Mutating a minibinder against a CheW-like domain

The binder covers a largely hydrophobic patch of strands, loops and a short helix, bordered by charged side chains, on a CheW-like domain-containing protein from Pseudoclostridium thermosuccinogenes.

Target: MSEIQLAVVKVKDEVFGVDSSCIKQIVKYQDVKKAKNMPDFIEGFVRHQDEDIPVVGLAGKLGLGETEATKKTKILLTRAGEFSLGFTVDDVTELVKYEDREIVPIPDVIRRAGNSHIKYIGRKDDDILCILDLNGILSKEEADKLKEKSGS

Starting minibinder, 92 residues: EEEKEFLEEFKEFLKDAKEEGLVTNAEVEKYEEFAEEVVANLKKRGRSRKRAPFRLMRKYISFYEENKEELSNEDKQEIVALVMFLLGALAR

Helix 3 of the binder runs from the acidic edge of this patch across its hydrophobic middle, with helix 4 alongside. All structures and outcomes here are a model's predictions, not laboratory measurements. Mutations are always in the binder, and each mutant is made from and compared with the current lead, initially the starting design.

1. D75M with L86H comes out far behind in the prediction. M75 keeps the contact with target V109, while H86 touches target I128 as well as I121. A polar ring between isoleucines may be costly to bury, though the two mutations cannot be separated.

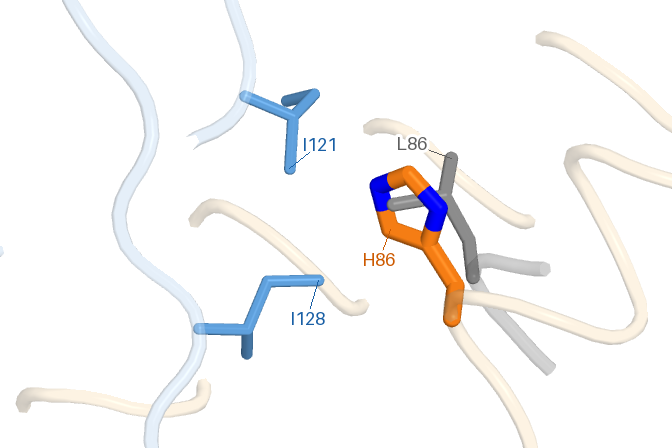
L86H beside target I121 and I128, with the old side chain gray, the new one orange and target residues blue. Each close-up shows one of several predicted models, with close polar atoms joined by dashes; the text goes by what most predictions agree on, which may be fewer bonds.

2. With L82I, F85Y and A89P, computed binding goes up, and this becomes the current lead. I82 adds target I121 to its contact with P107. Y85 stays against target V104 and R123 and gains a hydrogen bond to the R123 backbone. P89 extends from target I128 to R123 and D126. Helix 4 seems to fit more closely, but no single mutation can take the credit.

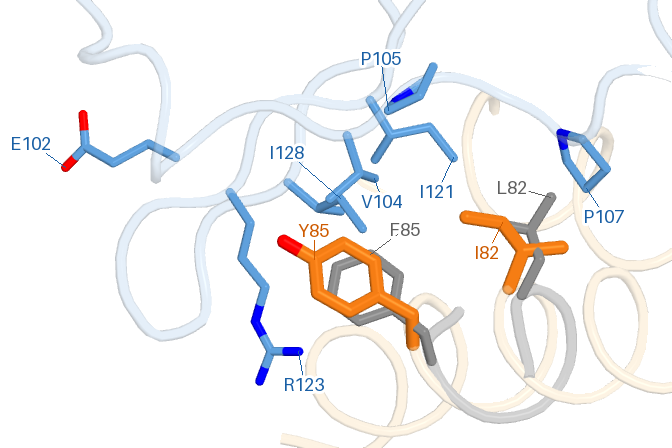
F85Y and L82I near target V104, P107, I121 and R123.

3. R51Q plus L86F makes the modelled interaction much weaker. Q51 gives up arginine's contacts with the acidic target residues D13 and E14. F86 keeps leucine's partners, but binder L56 and I82 both lose target I121, suggesting that the ring pushes its neighbors away.

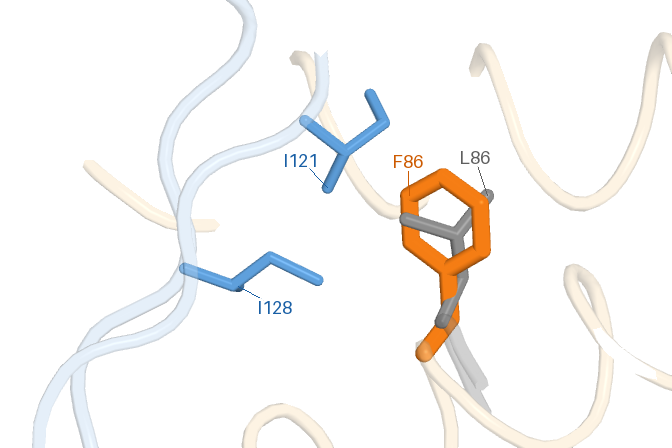
L86F with target I121 and I128.

4. K50M, L56A, L86I and R92Q together come out ahead in the prediction and are carried forward. A56 only grazes target I118 and C130, where leucine nestled, and I86 still meets target I121 and I128. Q92 drops a salt bridge to target D126 but also removes a positive charge near target R123. Position 50 makes no lasting contact either way. Relief of crowding or repulsion could explain the gain.

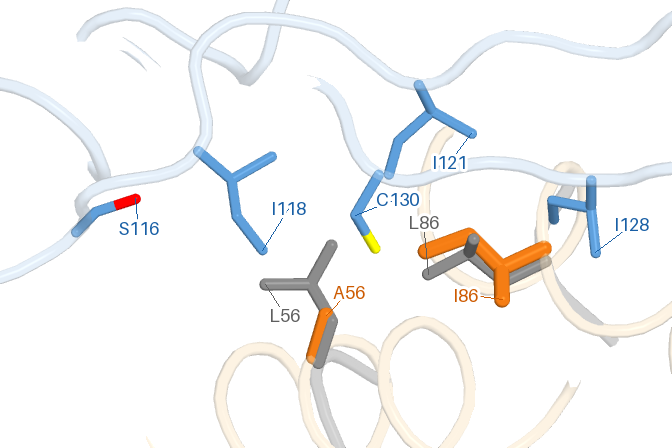
L56A and L86I among target I118, I121, I128 and C130.

5. K44E and D75E leave computed binding about level, so neither is kept. Position 44 stays off the target, and E75 rests on target V109 as aspartate does.

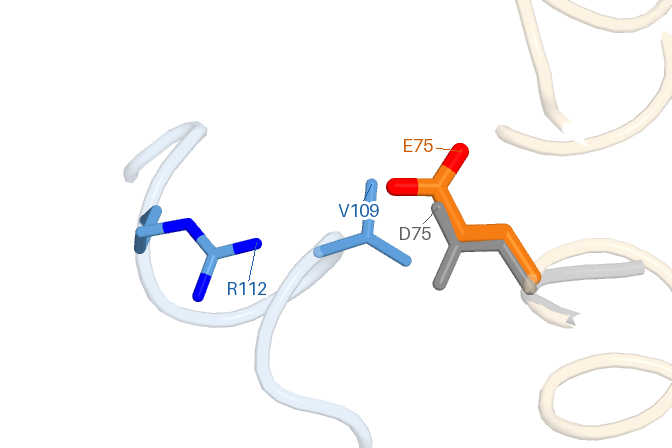
D75E near target V109 and R112.

6. S48G with P53A strengthens the modelled interaction, giving a new current lead. Where serine only brushes the target, G48 makes a backbone-to-backbone hydrogen bond with target V15. A53 keeps target I128 and lets go of C130. Binder R47 gains a salt bridge to target D127, and binder R49 reaches D127 and I128. The smaller residues may let the start of helix 3 settle closer.

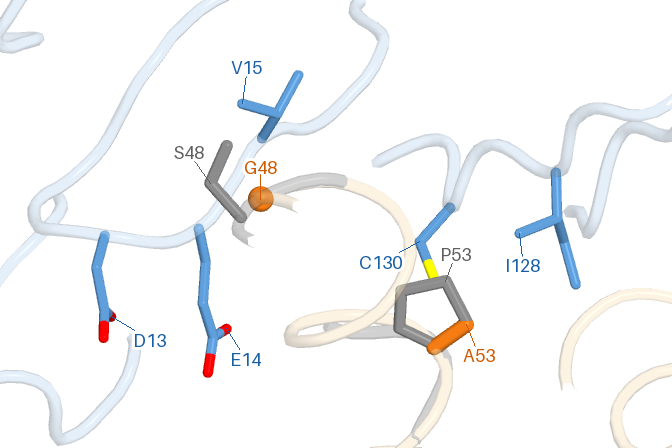
S48G and P53A with target D13, E14, V15, I128 and C130.

7. E33K with G46P makes no real difference to the prediction and is set aside. Neither position holds a contact with the target before or after.

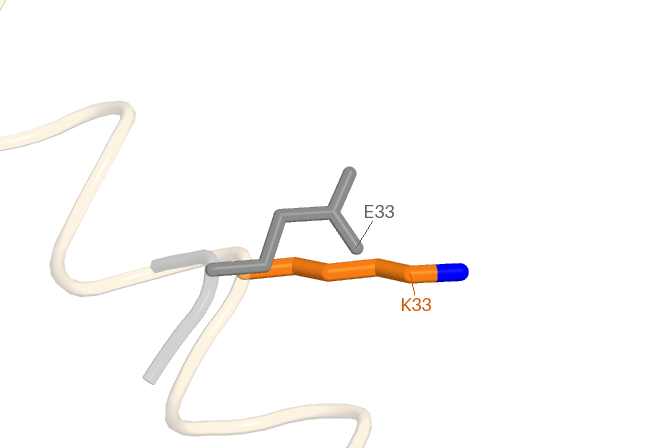
E33K, with no target residue close enough to draw.

8. Computed binding goes down sharply with R49Y, R55T and P89A. Y49 still touches target V15 and L129 but cannot replace arginine's salt bridges to target E94 and D127. T55 loses the salt bridge to target E14 and a hydrogen bond to the target L62 backbone. A89 keeps proline's partners, so the lost charges are the likelier cause.

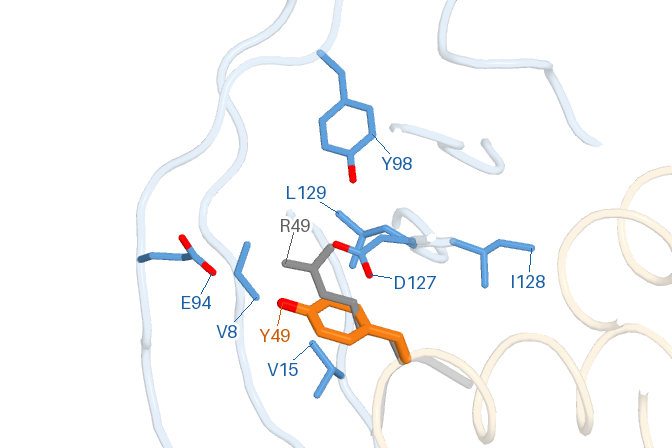
R49Y among target V15, E94, D127 and L129.

9. R49I, I82Y and Q92E put the mutant far behind in the prediction. Y82 gains hydrogen bonds to the backbone of target V104 and I121. However, I49 forfeits the salt bridges to target E94 and D127, and E92 places a negative charge beside target D126. These costs may outweigh anything the tyrosine adds.

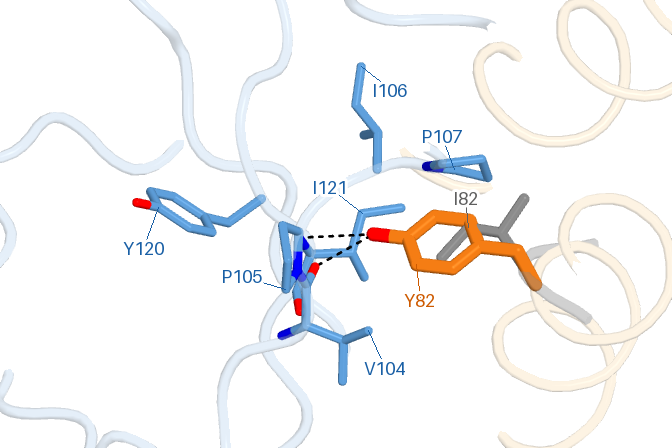
I82Y beside target V104, P105, I106, P107 and I121.

10. The modelled interaction is far weaker with R47I, R49Y, R55K and E78I. The model cannot place this mutant reliably, so its contacts are unknown. In the current lead, these arginines pair with target D127, E94 and E14, and E78 touches target P107. Replacing the arginines together plausibly loosens the anchor on the acidic edge.

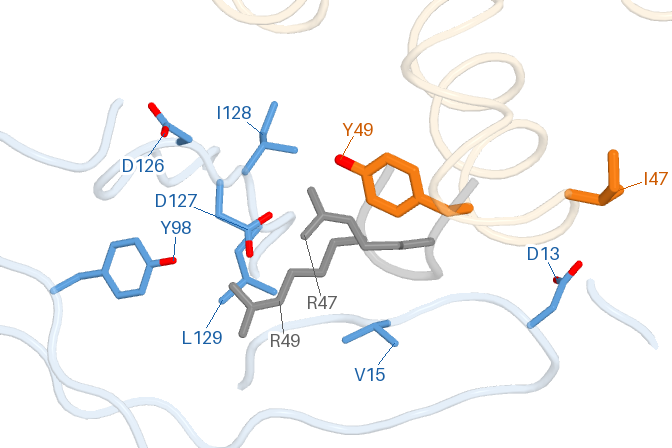
R49Y and R47I laid onto the earlier design's pose, near target V15, D126 and D127.

11. R47T, D75E, I82L and Y85L come out about even in the prediction, and the current lead stays. T47 loses the salt bridge to target D127, while E75 keeps target V109. L82 holds target I106 and P107 but not V104 or I121, and L85 loses I121 and the hydrogen bond to target R123. Those contacts appear dispensable here.

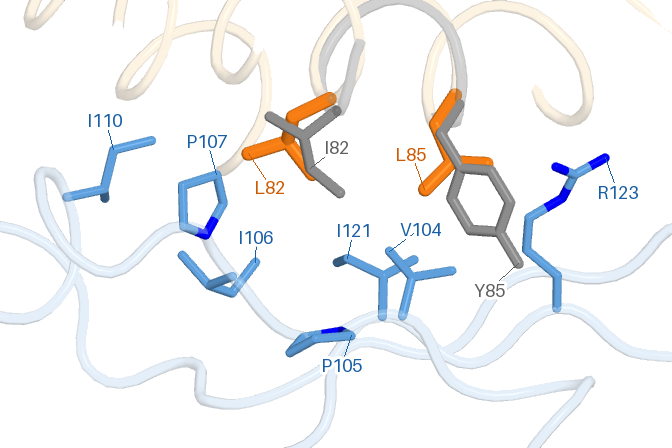
I82L and Y85L near target V104, I106, P107, I121 and R123.

12. R49Y, A53Y and E78W send computed binding steeply down. No trustworthy arrangement of the complex emerges, so any explanation is tentative. The charge at 49 is gone, and large rings replace the alanine against target I128 and the glutamate against target P107, possibly crowding the interface.

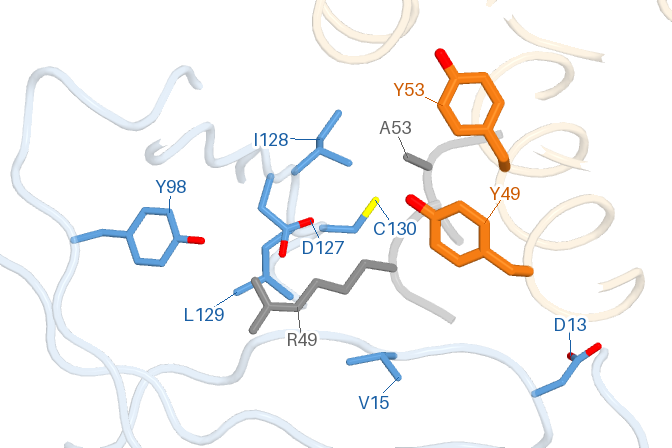
R49Y and A53Y laid onto the earlier design's pose, near target V15, D127, I128 and C130.

13. With E1D and P89A the modelled interaction is essentially unchanged, and neither is adopted. Position 1 does not engage the target, and A89 covers target R123 and I128 as proline does. Binder Y85 loses its hydrogen bond at no apparent cost.

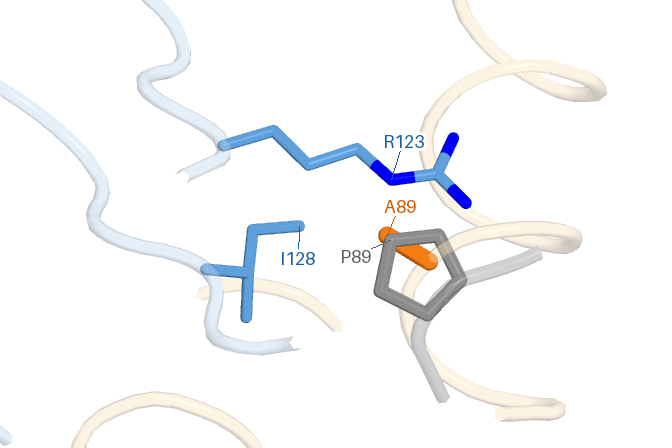
P89A against target R123 and I128.

14. R51H, D75I, E78D and I86Y finish well behind in the prediction, by a large margin. H51 only skims target D13, which arginine lies against, and D78 keeps target P107. I75 adds target I110 and Y86 adds target C130, but binder F63 and I79 lose target V109. The bulkier residues may disturb the neighboring packing.

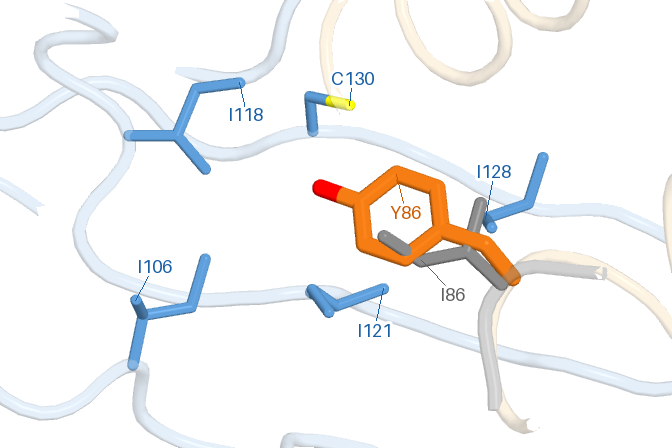
I86Y among target I121, I128 and C130.

15. Under R49K, F63H and Y85R, computed binding goes down a long way. K49 keeps the salt bridge to target D127 but not E94. H63 loses most of phenylalanine's hold on target V109, I110 and A113. R85 retains the hydrogen bond to target R123 but loses target I121. Both the charge pairing and the hydrophobic cover suffer, and either could be responsible.

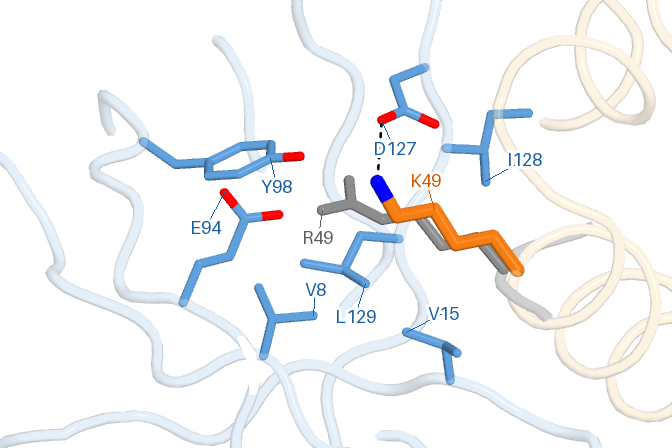
R49K with target V15, E94, D127 and L129.

16. A56H, I86V and Q92K weaken the modelled interaction greatly. H56 presses on target F16 and I118, V86 keeps isoleucine's partners, and K92 leaves target D126. Binder R47 also loses its salt bridge. A polar ring in the hydrophobic middle is a plausible cause, though the smaller valine may contribute.

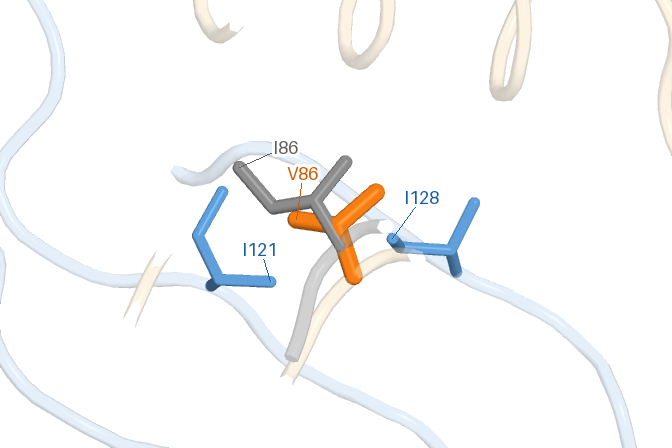
I86V beside target I121 and I128.

17. E20A, Y85I and P89A roughly tie with the current lead in the prediction and are not retained. Position 20 stays clear of the target, I85 keeps only target R123, and A89 only target I128. This end of helix 4 seems to tolerate lighter contact.

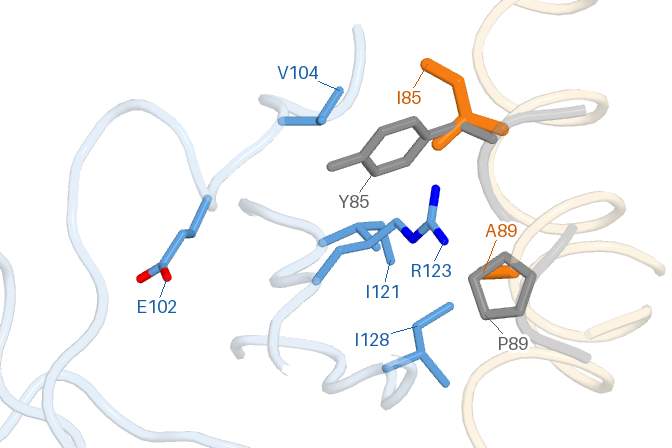
Y85I and P89A near target V104, I121, R123 and I128.

18. E1D with D75E leaves computed binding much as it is, so the current lead stands. D1 remains out of contact. E75 keeps target V109 and adds a salt bridge to target R112, which may be too exposed to water to matter.

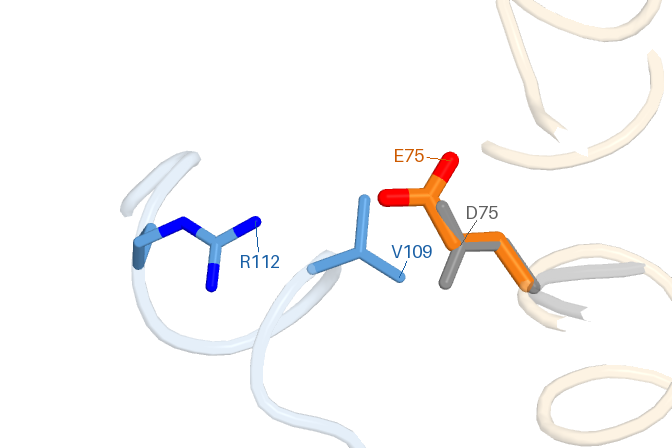
D75E with target V109 and R112.

The best design overall is mutant 6, far ahead of the start in the prediction and with a confidently modelled interface. It carries S48G, K50M, P53A, L56A, L82I, F85Y, L86I, A89P and R92Q.

Final sequence: EEEKEFLEEFKEFLKDAKEEGLVTNAEVEKYEEFAEEVVANLKKRGRGRMRAAFRAMRKYISFYEENKEELSNEDKQEIVAIVMYILGPLAQ

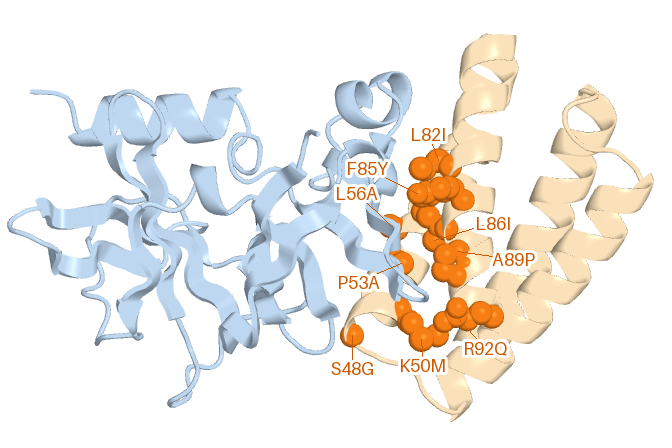
The final complex, with the target pale blue, the binder pale orange and side chains that differ from the start as orange spheres.

At the acidic edge, the predictions favor arginines: binder R49 bridging target E94 and D127, R55 pairing with target E14, and R51 against target D13. Every mutant replacing one of these falls far behind, although always alongside other mutations. Binder R47 appears optional. Nearby, the predictions favor small residues at binder 48, 53 and 56, with G48 bonding to the backbone of target V15.

Across the hydrophobic patch, they favor nonpolar cover: binder Y60, F63 and I79 over the stretch from target I106 to A113, isoleucine or leucine at binder 82, and isoleucine or leucine at binder 86 against target I121 and I128. Binder 85 accepts tyrosine, leucine or isoleucine, 89 proline or alanine, and 75 either acid.

The changes to avoid, judging from combined mutations, are rings at binder 86, histidine at 56 or 63, bulk at 53, and probably a charge at 92. Extra contacts alone do not reliably improve predicted binding.